Q: The target is the putative ferredoxin-like protein YfhL from Nitrospirota, with this sequence: MALLITAECINCGACLPECPNEAIFETRGDAEAKGNHVGDGQGVGNDIYVITHDRCTECVGHFDEPQCAAVCPVDNCCIADPAYPETTDVLLDKARTLNPDKAIDPAKVWSGVRN

The starting minibinder is: SAAELYRSRRKFVRALKALFKAPSSKNSRDALEAIEKTILIARRLRDKFMVRLMKKNALIIYDLFVRDDPDVLNSSSYLKVMELVNN

Here is the predicted structure of the unmutated complex.
């Protein structure tokens, strides 16, 4: 499952530099200007960051957990996006597409979606 | 160096989380100190994005935790950061 950023976001931006796939943008418009898609449940209003499901692997291939959620000072702000219920296989494929030269141990892949 | 900036940014993240979890004058000063250090490193590396991000966070911390806290308002940590924000 790709993640989304809820309206609880305080616009601190701590998550943006922690994303290994550059999936986080300051606004929906910034993401879309670069050719990314942002789900309808995000970026209503102009003062919260957004995640594109195009690039979000939930940090599969890089970390044991999503770094945006780990660094966010607001509980439950960076959470699973129910519109993009991506399984471990989908996240692994996306991670390999985004970083083709990176070896990823399939035993370490996880997903926020119930399998 | 880029490694120095990364370590300083991570200290800021930890301090910001601690401040939100347990608001206090000390945690506010710690977060502001981490912001100051990160700005100085980012300026040296010409990382304009990180400077802008840290300045924004100083204003967020002021608005949420500092404006009604005279211990922090009079602290070296706050005064140094606001000098950087305003210049």
């Amino acid at each position: 499952m790709a993640l989304l950023i809820t309206a609880e976001c305080i616009n601190c931006g701590a998550c943006l530099p922690e994303c290994p796939n550059e999936a986080i943008f300051e606004t929906r418009g910034d993401a879309e200007a670069k050719g990314n898609h942002v789900g309808d449940g995000q970026g209503v209003g102009n003062d919260i960051y957004v995640i594109t499901h195009d690039r979000c692997t939930e940090c599969v291939g890089h970390f044991d957990e999503p770094q945006c959620a780990a660094v966010c000072p607001v509980d439950n702000c960076c959470i699973a996006d129910p519109a993009y219920p991506e399984t471990t296989d989908v996240l692994l494929d996306k991670a390999r597409t985004l970083n083709p030269d990176k070896a990823i141990d399939p035993a370490k892949v996880w997903s926020g979606v119930r399998n | 160096s880029a490694a120095e900036l990364y370590r300083s940014r991570r200290k800021f993240v930890r301090a910001l989380k601690a401040l939100f979890k347990a608001p206090s004058s000390k945690n506010s000063r710690d977060a502001l100190e981490a912001i100051e250090k990160t700005i100085l490193i980012a300026r040296r590396l010409r990382d304009k994005f990180m400077v802008r991000l840290m300045k924004k966070n100083a204003l967020i911390i002021y608005d949420l935790f500092v404006r009604d806290d005279p211990d922090v308002l009079n602290s070296s940590s706050y005064l140094k950061v606001m000098e950087l924000v305003n210049n």

A: All the structures and binding outcomes here come from computation, and none from measurement.

Q: What does N57W do to the binder?

A: Asn57, on binder helix 3, rests against target Cys12 and hydrogen-bonds to its backbone. With tryptophan there, predicted affinity decreases sharply. The variant cannot be placed reliably on the target, so its contacts are unknown. A bulky indole probably cannot fit where the small amide meets the backbone.

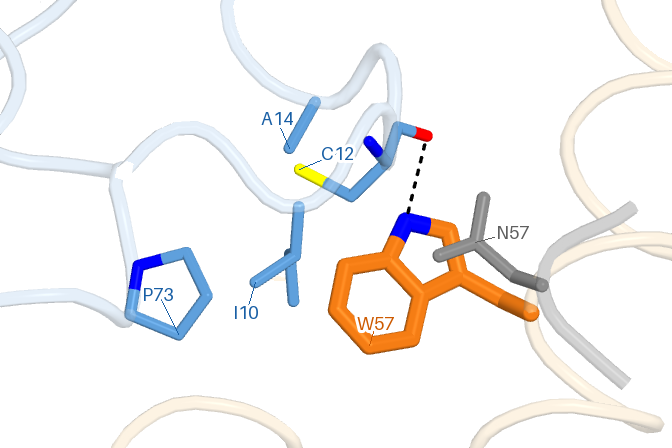
N57W is shown near target Ile10, Cys12, Ala14 and Pro73, with the old side chain gray, the new one orange and target residues blue. Here and below, any dashes link polar atoms that lie close in one sampled model; some don't hold up in repeat predictions, and the text doesn't count them.

Q: Back on the starting design, what about S76E?

A: Ser76, on binder helix 5, has no steady contact with the target. Predicted affinity is essentially unchanged. Glutamate finds no partner either, and the starting design remains the current lead.

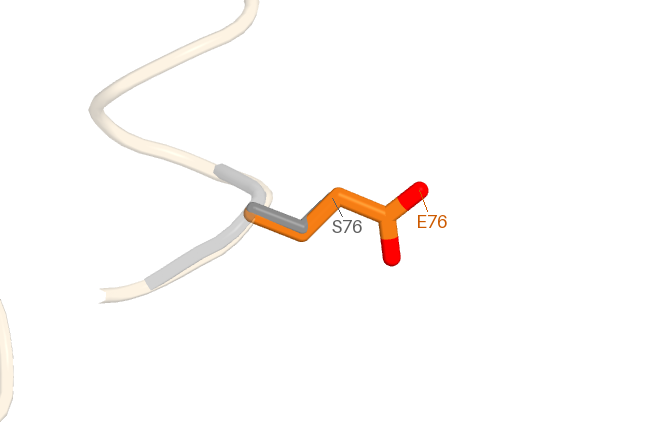
S76E is shown with no target residue close enough to draw.

Q: And S25K?

A: Ser25, on binder helix 2, also lacks a lasting target contact. This swap is predicted to strengthen binding, and the variant becomes the current lead. The lysine does not engage the target, so the contacts leave the gain unexplained.

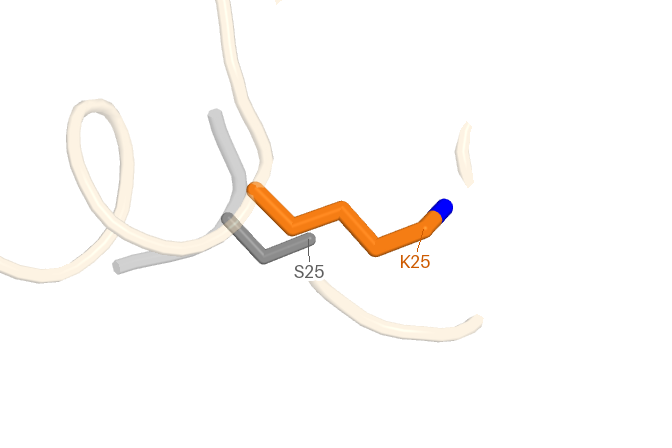
S25K is shown with no target residue within drawing range.

Q: How does R9K/R10E/K17R fare?

A: All three sit on binder helix 1. Arg9 and Arg10 form salt bridges with target Glu18, and Arg9 also lies against Pro17. Binder Lys17 hydrogen-bonds to the backbone of target Ala70 and contacts Val71 and Pro73.

The modelled interface deteriorates, so the swaps are dropped. Lys9 keeps its salt bridge but leaves Pro17, while Glu10 puts a negative charge beside Glu18. Arg17 adds a backbone bond to target Cys72 but leaves Val71. Charge repulsion is a plausible cause, though no swap is isolated.

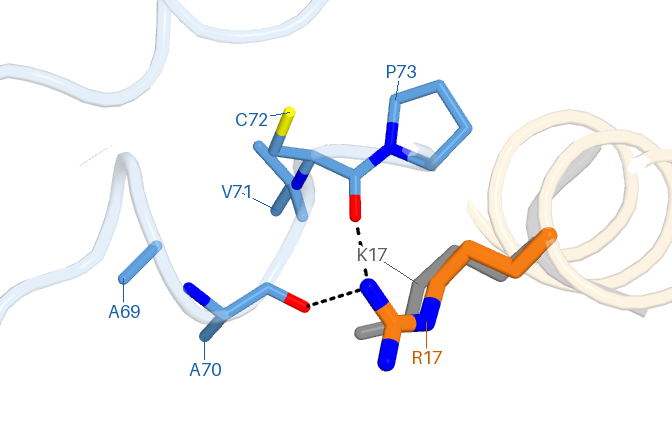
K17R is shown beside target Ala70, Val71, Cys72 and Pro73.

Q: What happens with K17W alone?

A: This replaces the lysine that bonds to target Ala70 and lies along Val71 and Pro73. It is expected to reduce affinity. Trp17 only grazes target Cys72 and Pro73, and binder Lys56 loses its bond to the backbone of target Asn11. A rigid ring seems a poor substitute for a flexible chain whose tip can reach a backbone oxygen, and Lys17 stays.

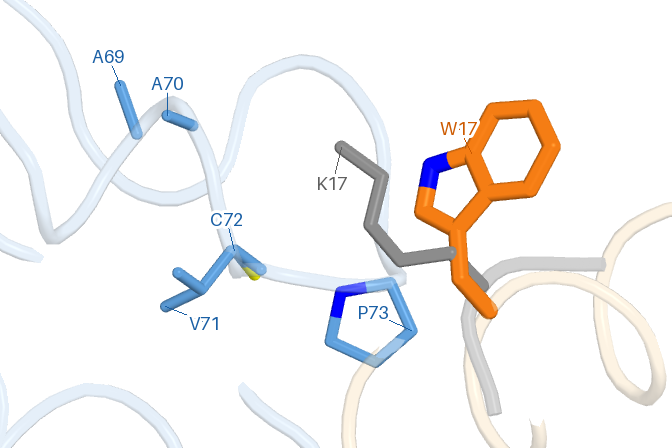
K17W is shown with target Ala70, Val71, Cys72 and Pro73.

Q: What about K17Y/F49K/R52K?

A: Besides Lys17, this changes two residues on binder helix 3: Phe49, which leans on target Leu16, and Arg52, which pairs with target Glu26. The combination is predicted to weaken binding and is not kept.

Tyr17 contacts target Cys72 without the Ala70 bond, and neither new lysine holds on to the target. Binder Lys21 gains a salt bridge to target Asp75, and binder Lys56 engages target Asn11 more fully. These gains apparently do not cover the losses, which cannot be weighed separately.

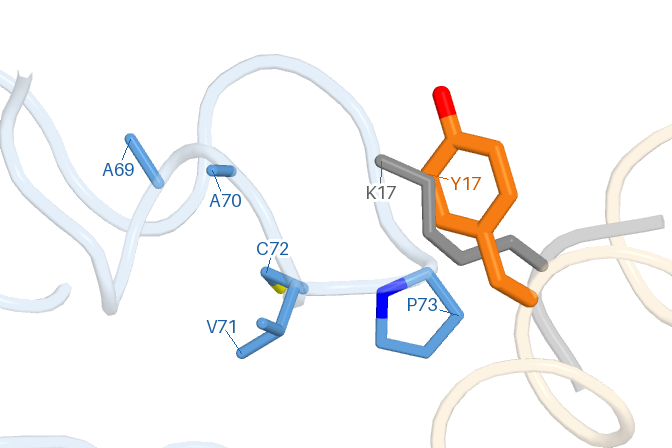
K17Y is shown next to target Ala70, Val71, Cys72 and Pro73.

Q: How does A2S/F49M/D71E compare with the current lead?

A: Binder Ala2 on helix 1 and Asp71 on helix 4 have no steady target partners, whereas Phe49 touches target Leu16. Predicted affinity increases, and all three swaps join S25K in the current lead.

Met49 keeps the Leu16 contact, Ser2 and Glu71 remain unengaged, and binder Lys56 gains a salt bridge with target Glu26. Flexible, nonpolar methionine may settle against the leucine more easily than a ring does, but the gain belongs to the three swaps together.

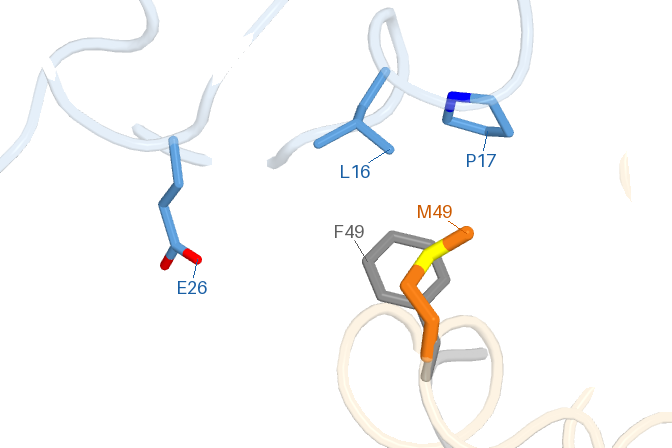
F49M is shown with target Leu16, Pro17 and Glu26.

Q: What does I60F do?

A: Ile60, on binder helix 3, sits against target Cys12. The modelled interface deteriorates greatly, so isoleucine stays. Phe60 contacts target Ile10 instead. Both side chains are hydrophobic, which suggests that shape matters here and that the longer ring cannot occupy the space beside Cys12.

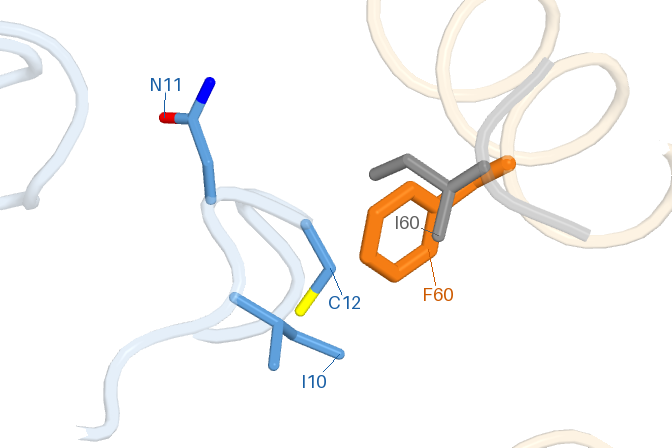
I60F is shown near target Ile10, Asn11 and Cys12.

Q: And R9I?

A: Binder Arg9 lies against target Pro17 and forms a salt bridge with Glu18. Isoleucine is expected to reduce affinity substantially and is not kept. It still touches Pro17 but has no charge to offer Glu18, making the missing salt bridge the likely cost.

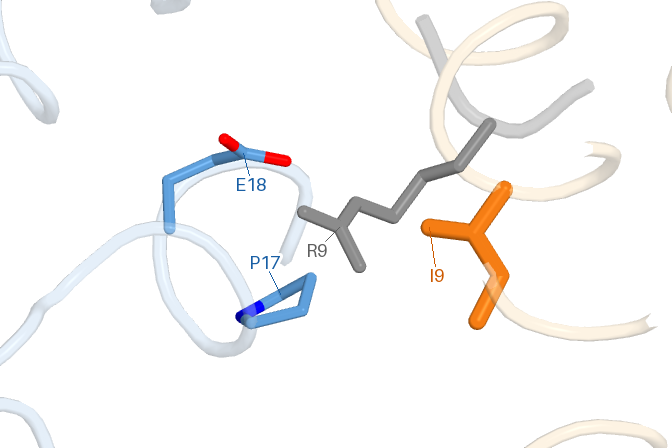
R9I is shown beside target Pro17 and Glu18.

Q: What comes of R10K/S28A/K56R?

A: Binder Arg10 pairs with target Glu18, while Ser28 on binder helix 2 has no steady contact. Lys56, on binder helix 3, hydrogen-bonds to the target's Asn11 backbone and Tyr49, and forms a salt bridge with its Glu26.

Predicted affinity decreases, leaving the current lead in place. Lys10 keeps the salt bridge and Ala28 stays unengaged. Arg56 retains Glu26 and Tyr49 and touches target Cys12, but loses the Asn11 bond. That loss may matter, although the other swaps could contribute.

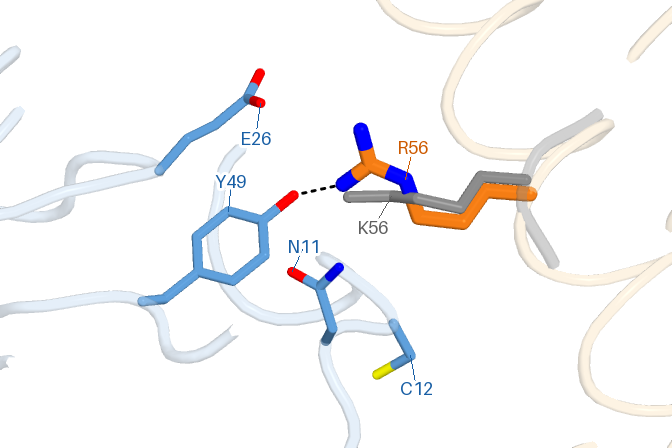
K56R is shown among target Asn11, Cys12, Glu26 and Tyr49.

Q: How about R9L?

A: Again the swap removes the arginine that meets target Pro17 and Glu18. It is predicted to weaken binding greatly, and Arg9 stays. Leucine, like isoleucine, preserves only the Pro17 contact. The differently branched chains fare alike, which points to the lost interaction with Glu18.

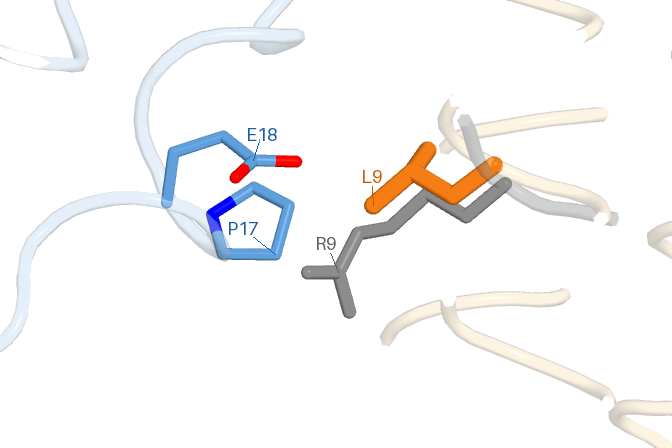
R9L is shown with target Pro17 and Glu18.

Q: What is the effect of F20S/R52Y/I60K?

A: Phe20, on binder helix 1, covers target Ile10 and Pro73. Binder Arg52 pairs with target Glu26, and binder Ile60 meets target Cys12. Predicted affinity decreases steeply, and the variant is set aside.

Ser20 just brushes Ile10, and Lys60 scarcely reaches target Ile10 and Asn11. Tyr52 lies against Glu26, with a hydrogen bond replacing the salt bridge. Binder Lys17 loses target Ala70 and Val71, while binder Lys56 trades its backbone bond to Asn11 for another bond to that residue. Stripping away two hydrophobic contacts probably hurts, but the swaps' effects cannot be separated.

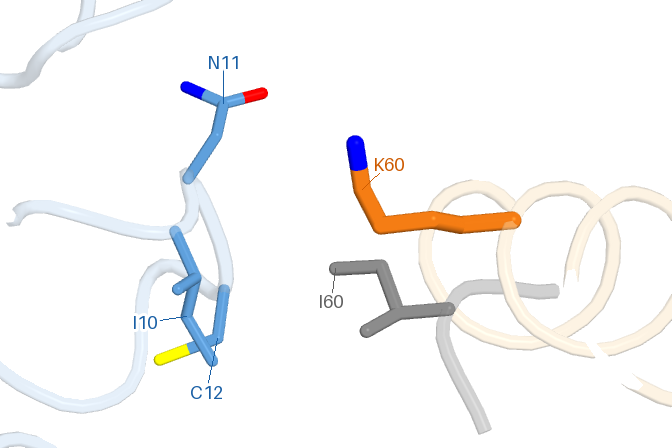
I60K is shown near target Ile10, Asn11 and Cys12.

Q: What about F20Y?

A: This adds a hydroxyl to the binder ring covering target Ile10 and Pro73. The modelled interface deteriorates, so Phe20 stays. Tyr20 keeps both contacts and also reaches target Val74, but binder Lys17 leaves target Val71 and binder Ile60 leaves target Cys12. Making room for the hydroxyl may shift the neighbouring side chains.

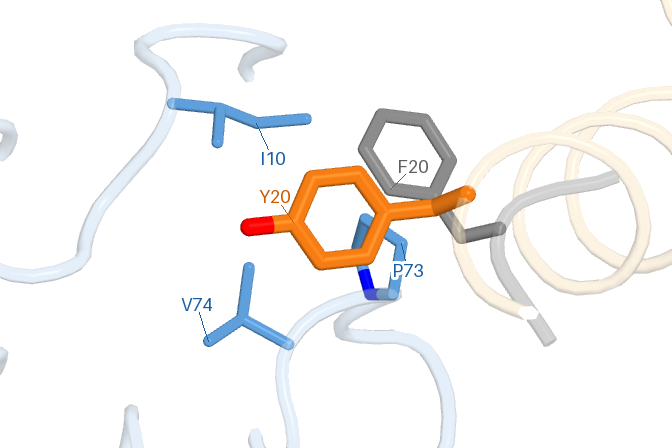
F20Y is shown with target Ile10, Pro73 and Val74.

Q: And M50W?

A: Met50, on binder helix 3, rests on target Pro17. The swap is expected to reduce affinity and is dropped. Trp50 still meets Pro17, but binder Arg9 no longer does, suggesting that the larger side chain crowds a surface the two positions share.

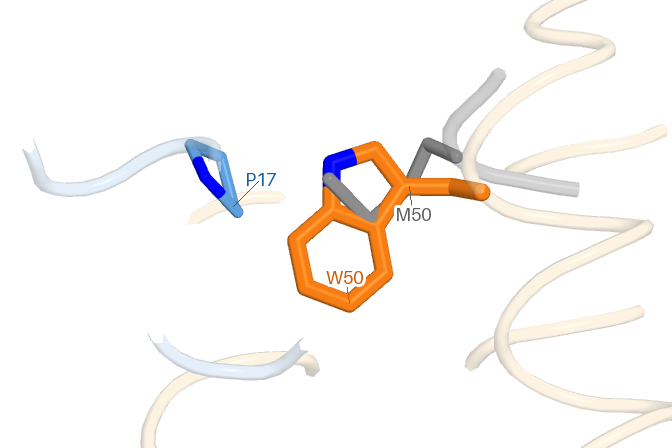
M50W is shown beside target Pro17.

Q: What does K56R do by itself?

A: Binder Lys56 links the target's Asn11 backbone, Glu26 and Tyr49. Arginine alone is predicted to weaken binding, so lysine remains. The Glu26 and Tyr49 interactions survive, but the Asn11 bond disappears again. Charge is apparently not enough, and lysine's compact tip may fit among these partners better than arginine's broad one.

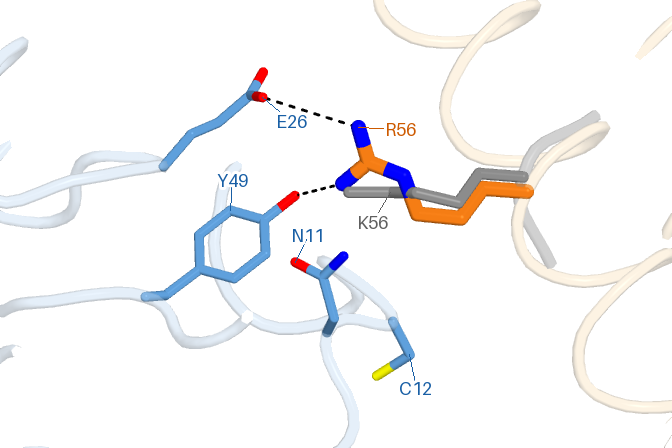
K56R is shown with target Asn11, Cys12, Glu26 and Tyr49.

Q: How does R9F turn out?

A: A ring replaces the arginine that contacts target Pro17 and pairs with Glu18. Predicted affinity decreases, though less than with isoleucine or leucine, and Arg9 is retained. Phe9 spreads over target Ala14, Pro17 and Glu18, while binder Tyr6 now touches and hydrogen-bonds to Glu18. These additions may partly make up for the missing salt bridge.

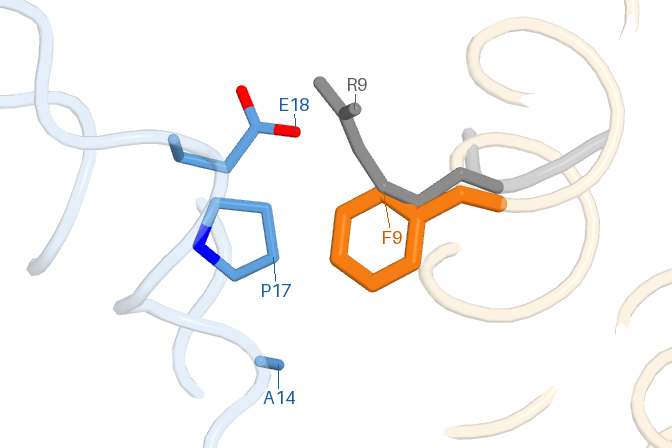
R9F is shown near target Ala14, Pro17 and Glu18.

Q: What happens with V13A?

A: Val13, on binder helix 1, sits against target Val71. The modelled interface improves, and this variant becomes the current lead. Ala13 still touches Val71, although binder Lys17 no longer does. Binder Arg9 gains a hydrogen bond to the target's Pro17 backbone and closer contact with Glu18, and binder Arg10 bonds to target Gln67. The smaller side chain may let the helix settle where both arginines reach more partners.

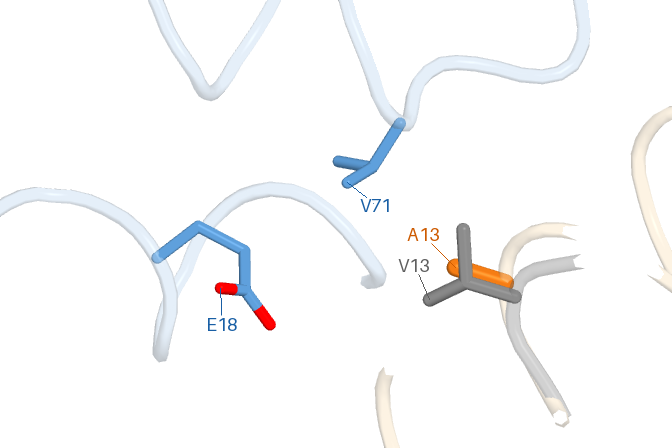
V13A is shown with target Glu18 and Val71.

Q: Which design is best overall?

A: It is the one carrying A2S/V13A/S25K/F49M/D71E. Together these swaps are expected to enhance affinity greatly over the start, and the interface is modelled with confidence.

Its sequence is: SSAELYRSRRKFARALKALFKAPSKKNSRDALEAIEKTILIARRLRDKMMVRLMKKNALIIYDLFVRDDPEVLNSSSYLKVMELVNN

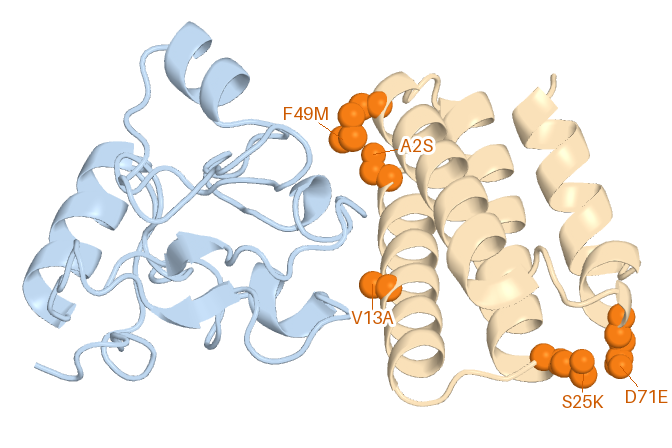
The whole final complex is shown with the target pale blue, the binder pale orange and the side chains that differ from the start as orange spheres.

Q: What does this target want from a binder?

A: The predictions favor closely fitted nonpolar side chains and specific polar links, presented by binder helices 1 and 3. In the nonpolar set, binder Leu16, Phe20 and Ile60 cover the target patch of Ile10, Cys12 and Pro73. Binder Met49, Met50 and Leu53 cover target Gly13, Leu16 and Pro17. At binder position 13, facing target Val71, small alanine is preferred to valine.

They also favor positive charges opposite the target's acids: binder Arg9 and Arg10 at Glu18, Arg52 and Lys56 at Glu26, and Lys21 at Asp75. Single swaps support Arg9 and Lys56 most directly. Hydrogen bonds to the target backbone appear important too, from binder Lys17 to Ala70, Lys56 to Asn11 and Asn57 to Cys12. Binder Lys25 is favored for reasons the contacts do not show.

The predictions argue against uncharged replacements at binder position 9, bulky aromatics at 17, 50, 57 or 60, tyrosine at 20 and arginine at 56. Less certainly, since the evidence comes from combined swaps, they disfavor an acid facing target Glu18 and polar residues in place of the nonpolar contacts.